# Side-chain swaps in a minibinder against an HTH marR-type domain-containing protein

The target was an HTH marR-type domain-containing protein.

Target sequence: MPDTDLSSYLAWLIASAHRQMKLSLAQLTAEEGVNEEHWRILHAVSDEAGHSMSELAAQVLLNLPALTKNVDKLVSRGLVLRSADDYDSRKVLIFITDRGIKLLARLQPGVDAHHAAIEEALGPRNAKQLKRLLERFIEESGPR

Starting binder: SEERKREKKALKEMRREVRRGAYRLQRGKGDLEDFKKELKKIYFILKEMFPDEESKEFKELEKIDIDKAEEFTTEEAFELAKAIAKAINVLLEQ

In silico complex, binder last:
Amino acid sequence: MPDTDLSSYLAWLIASAHRQMKLSLAQLTAEEGVNEEHWRILHAVSDEAGHSMSELAAQVLLNLPALTKNVDKLVSRGLVLRSADDYDSRKVLIFITDRGIKLLARLQPGVDAHHAAIEEALGPRNAKQLKRLLERFIEESGPR
Amino acid sequence: SEERKREKKALKEMRREVRRGAYRLQRGKGDLEDFKKELKKIYFILKEMFPDEESKEFKELEKIDIDKAEEFTTEEAFELAKAIAKAINVLLEQ
Repeated sequence: MPDTDLSSYLAWLIASAHRQMKLSLAQLTAEEGVNEEHWRILHAVSDEAGHSMSELAAQVLLNLPALTKNVDKLVSRGLVLRSADDYDSRKVLIFITDRGIKLLARLQPGVDAHHAAIEEALGPRNAKQLKRLLERFIEESGPR
Repeated sequence: SEERKREKKALKEMRREVRRGAYRLQRGKGDLEDFKKELKKIYFILKEMFPDEESKEFKELEKIDIDKAEEFTTEEAFELAKAIAKAINVLLEQ
């Protein structure tokens, strides 16, 4: 009945590629006792500007329950902190700590090498074109 | 409107800079003089963008003697930062 293999859909290929990249990165982040989702959160808050939970969820591609679980873990490790917004007590801001900044700095060389290896495996021109195509798709699929 | 979208984007960026500056200064990593300079710049940008604003928060911001900002202590700079953030939050809600 269905002749189309799930693996032939672009969406499935993208999801599978992301899963593989996530697993590869996890070996690096495990040295610091964190996972790839924790790393995305730390990177997003590394500007030290404070991010609301809703802003952060969108930035790191997690739903709010999943984000809350991950932020709880990072808080328990002293890598981020929660602060009430001085001007909207219903809003919580997430800030990176100095300990979180130091953890990111220790991971950075390995993370850079990981991403460079992916791009080298694809070929630099192909990697650049793929990024451009994905960016265009995301932009065109955004809210109208 | 496109103009309102650009306003909101600018307001959010200024709020981000205020939050970042305040947070870094609290941790002994920022420079008070750079922070005061940035706050003064944002104050005048807000006055230029919203010359007719009558909200309580904006009027409270206007009471601060911005001409003395270069002489502000750390505590006075945080007070100015708080007033700016309150004004921005109200402007974002409009």

All structures here were modeled, so read every effect on binding as a prediction rather than a measurement.

1. The first swap was Y to M at position 23, in the binder's first helix. Y23 lay against target E48 and F95 and hydrogen-bonded to the backbone of target I96. The predicted consequence was greatly weakened binding. No reliable bound pose emerged, probably because methionine has neither the flat ring nor the hydroxyl.

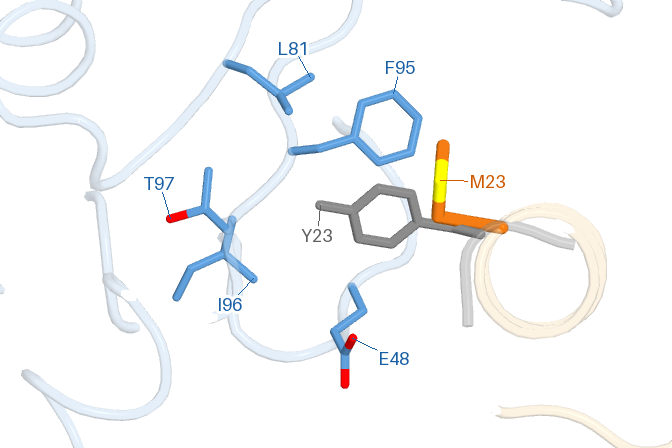
Y to M at position 23, with the old side chain gray, the new one orange, and target E48, L81, F95, I96 and T97 blue. The close-ups each come from a single predicted structure, whose polar contacts are dashed; some don't hold up in repeat predictions, and the text doesn't count them.

2. Next came K to M at position 82, in helix 4, where the lysine rested on target Y87. The modeled verdict was neutral, so the starting design stayed. M82 also rested on Y87, suggesting that this contact did not need a charge.

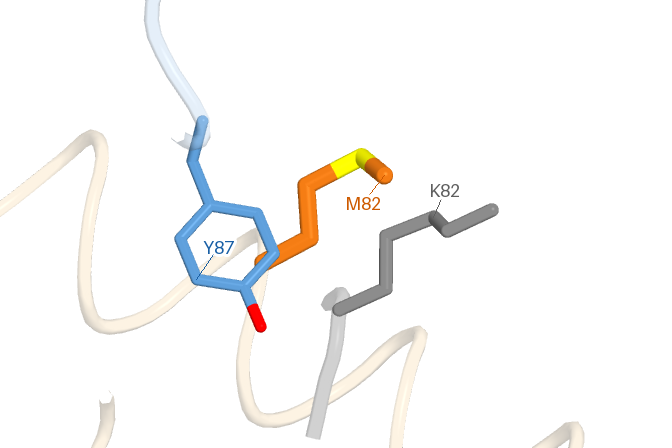
K to M at position 82, beside target Y87.

3. Y to T at position 23 again replaced the tyrosine touching target E48, F95 and I96. Computed binding was weaker, and the binder could not be placed with confidence. Threonine has a hydroxyl, but is likely too short to reach where tyrosine's did.

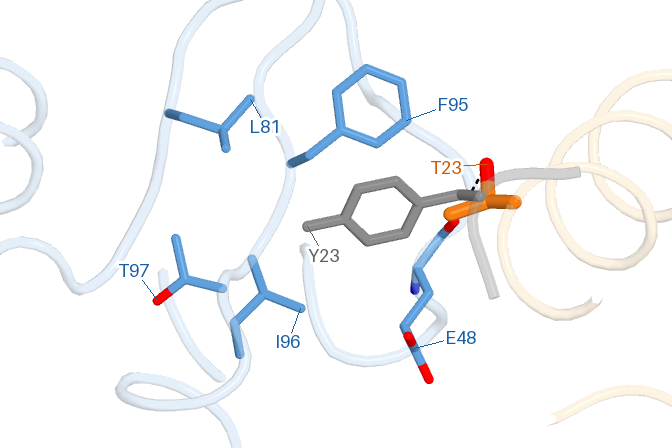
Y to T at position 23, near target E48, F95 and I96.

4. R to W at position 20 replaced a helix 1 arginine that hydrogen-bonded to the backbone of target D47 and lay along target E48 and A49. Carrying this swap, the binder was predicted to attach far less firmly. It had no dependable pose, and a bulky, uncharged ring probably suited this acidic loop poorly.

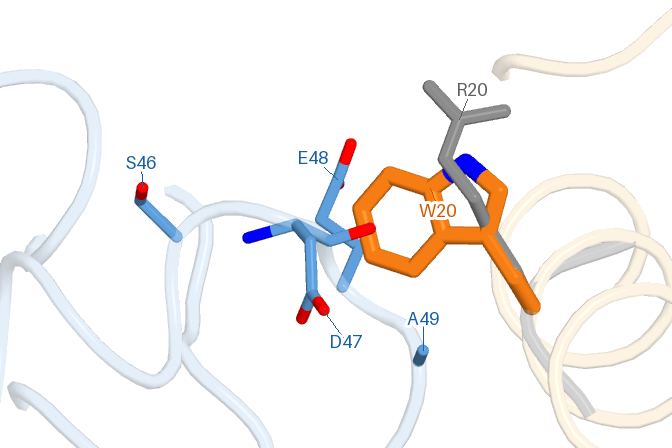
R to W at position 20, laid onto the earlier design's pose beside target S46, D47, E48 and A49.

5. Y to L at position 23 put a branched hydrocarbon where the ring met target E48, F95 and I96. When evaluated, it hurt predicted binding badly. Again no convincing complex formed, so hydrophobic bulk alone apparently could not replace tyrosine.

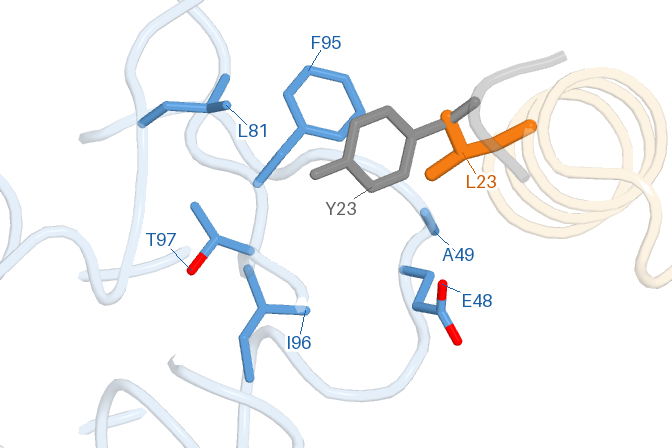
Y to L at position 23, near target E48, F95 and I96.

6. R to K at position 20 changed the arginine contacting target D47, E48 and A49. Placed in the best design so far, it left predicted binding about where it was and was not kept. K20 lost the backbone hydrogen bond but still lay along E48 and A49, suggesting that a long, positive side chain mattered more than that bond.

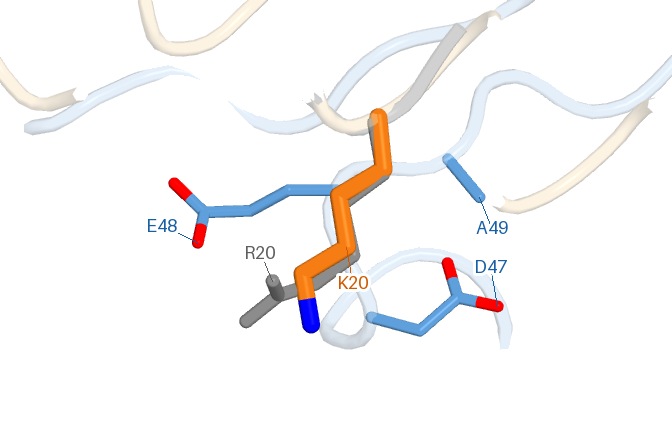
R to K at position 20, beside target D47, E48 and A49.

7. R to E at position 6 reversed the charge of a helix 1 residue with no steady target contact. The modeled consequence was preserved binding, and R6 stayed. The glutamate made no lasting contact either, which probably explains the indifference.

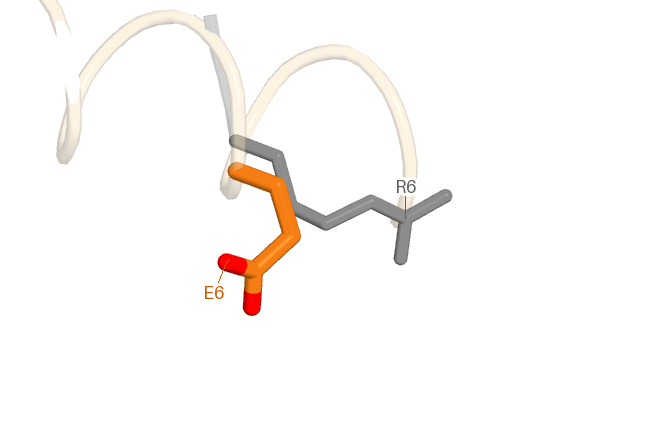
R to E at position 6, with no target residue close enough to draw.

8. A to G at position 85 removed a helix 4 methyl group that sat against target Y87. The predicted verdict was favorable, and this became the best design so far. G85 only grazed Y87, but binder V18 now met that ring, while binder K29 lost its salt bridge to target D98. The extra room may have let Y87 settle toward helix 1.

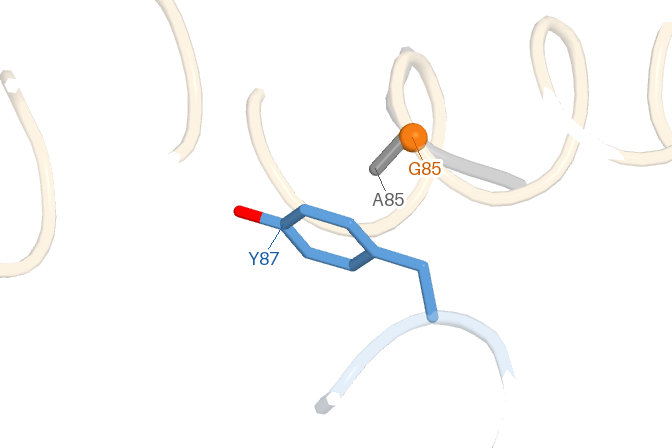
A to G at position 85, beside target Y87.

9. This variant combined F to Y at position 35 with K to A at position 82. F35, in helix 2, had no steady target contact, and K82 leaned on target Y87. Computed binding was tighter, and both swaps were carried forward. Y35 stayed out of contact, A82 still touched Y87, and binder K29 regained its salt bridge to target D98. A small residue may suit the space beside Y87, but neither swap was tested alone.

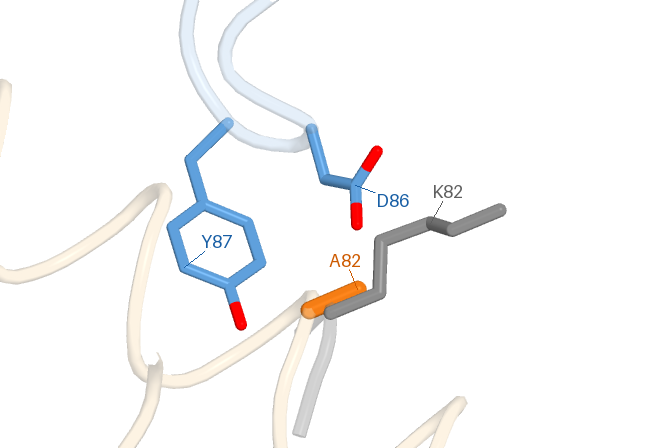
K to A at position 82, near target D86 and Y87.

10. R to K at position 16 came with R to H at position 24, both in helix 1. R16 touched target A49, and R24 formed a salt bridge with target E48. With both swaps, the binder was expected to attach less firmly. K16 kept the A49 contact and paired with target D47, while H24 lay against E48 and hydrogen-bonded to it. Trading a salt bridge for a mostly neutral histidine was a plausible cost, though this variant alone could not show that.

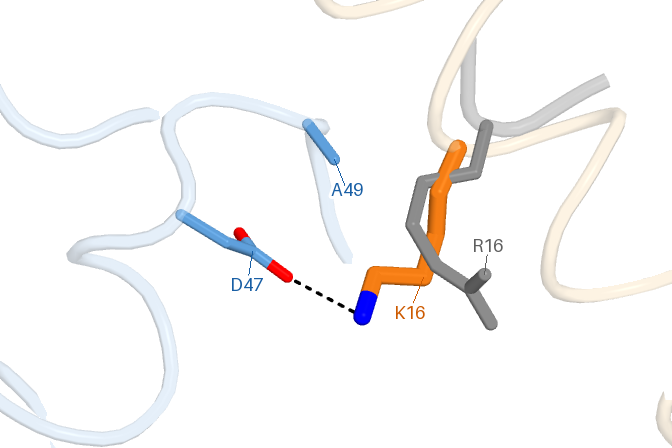
R to K at position 16, beside target D47 and A49.

11. R to K at position 16 was then evaluated alone, replacing the arginine on target A49. It neither helped nor hurt predicted binding appreciably and was not kept. K16 touched A49 and formed a salt bridge with target D47, and binder R19 also reached A49. That pointed to the histidine at position 24 as the likely liability in variant 10.

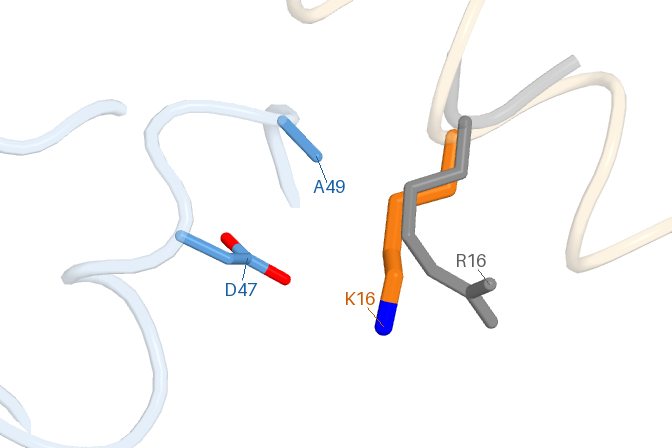
R to K at position 16, with target D47 and A49.

12. R to M at position 20 was paired with K to R at position 86, in helix 4. R20 contacted target D47, E48 and A49, and K86 rested on target Y87. In the best design so far, the pair shifted modeled binding sharply for the worse, leaving no trustworthy pose. Losing the charge at position 20 would fit the tryptophan and lysine results, but R86 could have contributed.

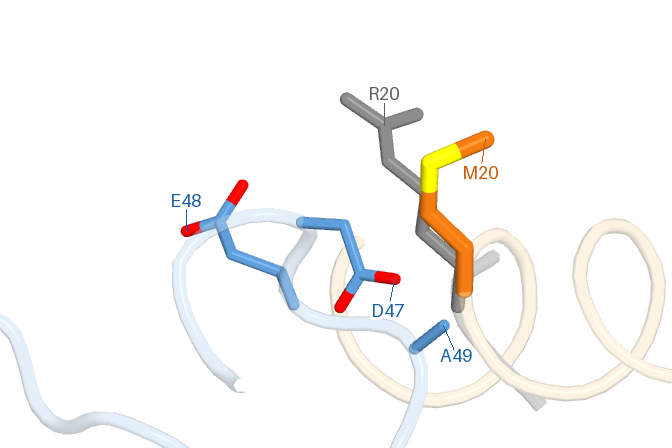
R to M at position 20, near target D47, E48 and A49.

13. A to K at position 22 lengthened a helix 1 residue that only brushed target Y87. The predicted consequence was strengthened binding, making this the best design so far. K22 formed a salt bridge with target D86, so the gain probably came from reaching an acidic group that alanine could not.

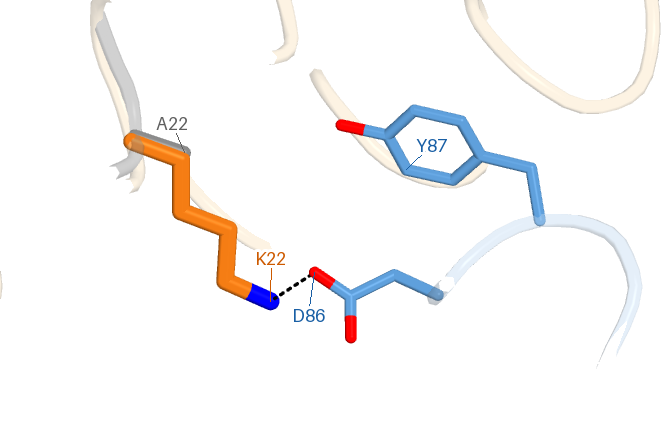
A to K at position 22, beside target D86 and Y87.

14. E to A at position 17 trimmed a helix 1 glutamate with no steady partner on the target. The computed verdict was neutral, and E17 stayed. Alanine had no partner either, so removing a negative charge outside the contact surface seemed to offer little.

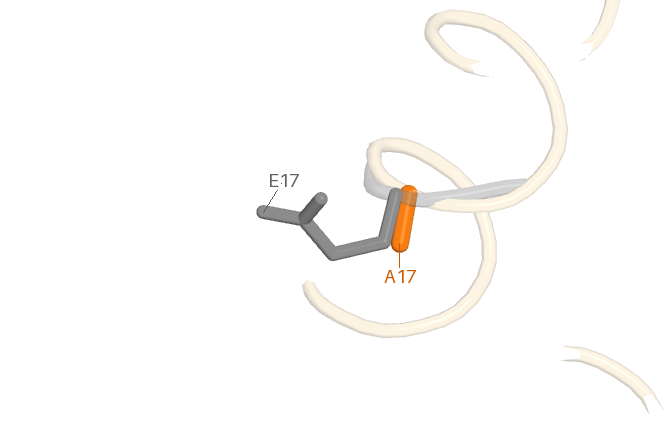
E to A at position 17, with no target residue close enough to draw.

15. V to F at position 18 came with K to N at position 22. In helix 1, V18 sat against target Y87 and K22 paired with target D86. Computed binding was much weaker. F18 still touched Y87, and N22 hydrogen-bonded to that tyrosine, but the salt bridge was gone. Crowding, the lost charge pair or both could have been responsible.

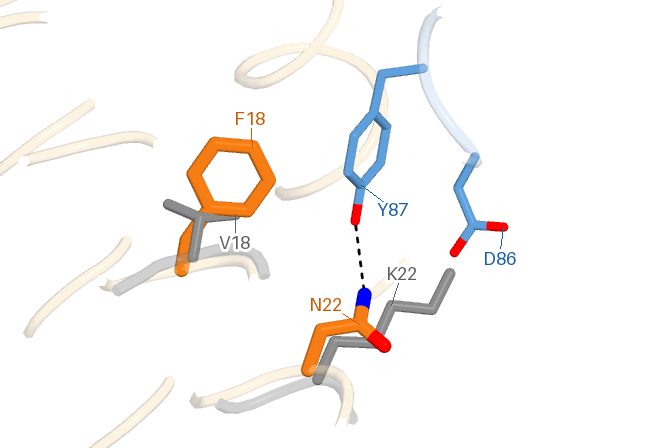
V to F at position 18 and K to N at position 22, near target D86 and Y87.

16. K to I at position 29, in a binder loop, was combined with K to Y at position 86. K29 formed a salt bridge with target D98, and K86 lay on target Y87. Carrying both, the binder was predicted to hold far less firmly. I29 scarcely reached target E48, Y86 only skimmed Y87, and binder R24 stopped packing against E48. Both patches lost contact, so neither swap could be singled out.

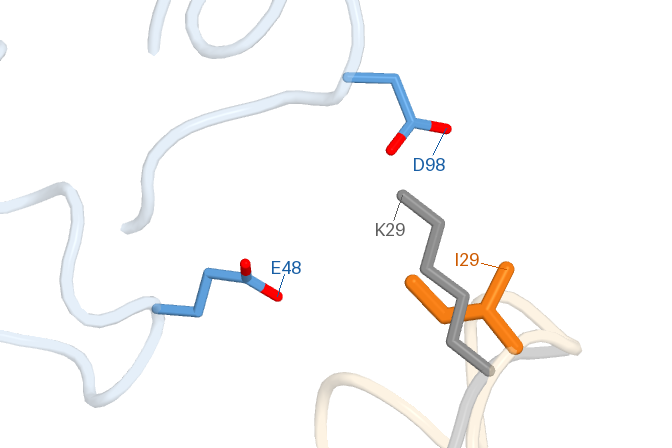
K to I at position 29, near target E48 and D98.

17. R to K at position 16 was evaluated again, now with R16 both touching target A49 and forming a salt bridge with target D47. It made little difference to predicted binding, and arginine stayed. K16 kept only the A49 contact. This salt bridge had come and gone without much effect, so it probably contributed little.

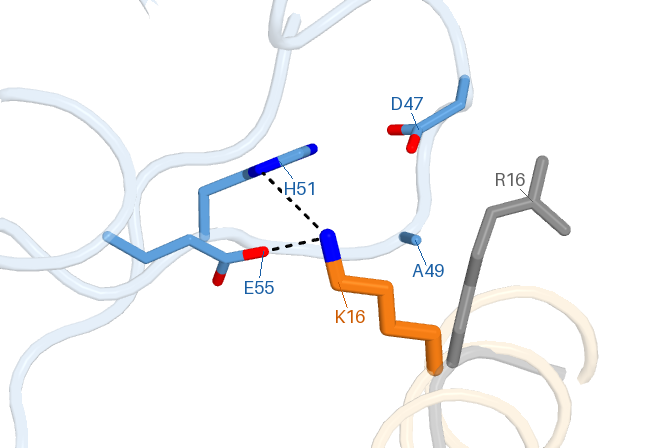
R to K at position 16, near target D47, A49, H51 and E55.

18. V to W at position 18 enlarged the residue sitting against target Y87. Placed in the best design so far, it caused a large unfavorable shift in modeled binding. W18 still touched Y87, so the contacts alone did not explain the drop. Its bulk may have disturbed how that ring sat between helices 1 and 4.

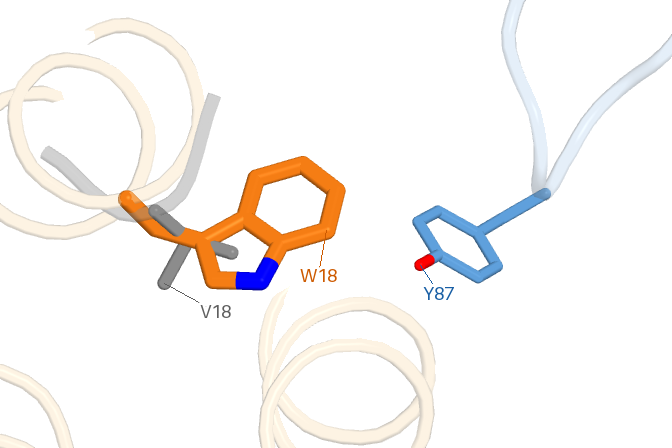
V to W at position 18, beside target Y87.

The best design overall was variant 13, predicted to bind far better than the start. It carried A to K at position 22, F to Y at position 35, K to A at position 82 and A to G at position 85.

Final binder: SEERKREKKALKEMRREVRRGKYRLQRGKGDLEDYKKELKKIYFILKEMFPDEESKEFKELEKIDIDKAEEFTTEEAFELAAAIGKAINVLLEQ

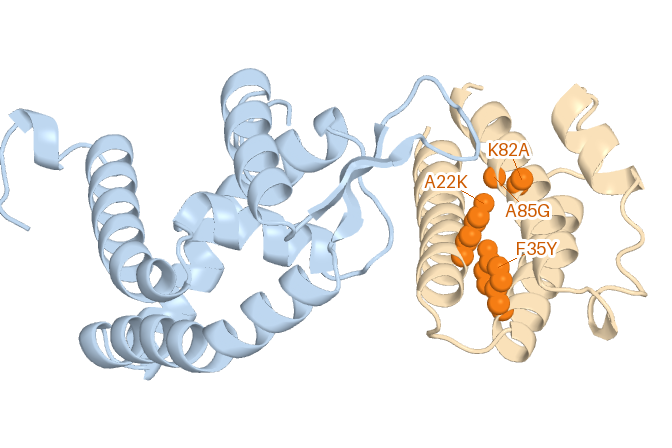
The final complex, with the target pale blue, the binder pale orange, and side chains that differ from the start as orange spheres.

For this target, the predictions favored a positively charged face on helix 1 against a largely acidic surface. Binder K22 paired with target D86, R19 with target D85, R24 and R27 with target E48, and R27 and the loop residue K29 with target D98. Binder positions 16 and 20 accepted arginine or lysine. Position 23 favored tyrosine, which lay against target E48 and F95 and hydrogen-bonded to the I96 backbone. Around target Y87, the preferred binder residues were compact V18, A82 and G85, alongside K86.

The predictions argued against replacing binder Y23 with a nonaromatic residue or putting a large ring at position 18 or 20. Variants that removed a positive charge at position 20, 22, 24 or 29 also fared worse, although most carried a second swap, which makes that advice less certain.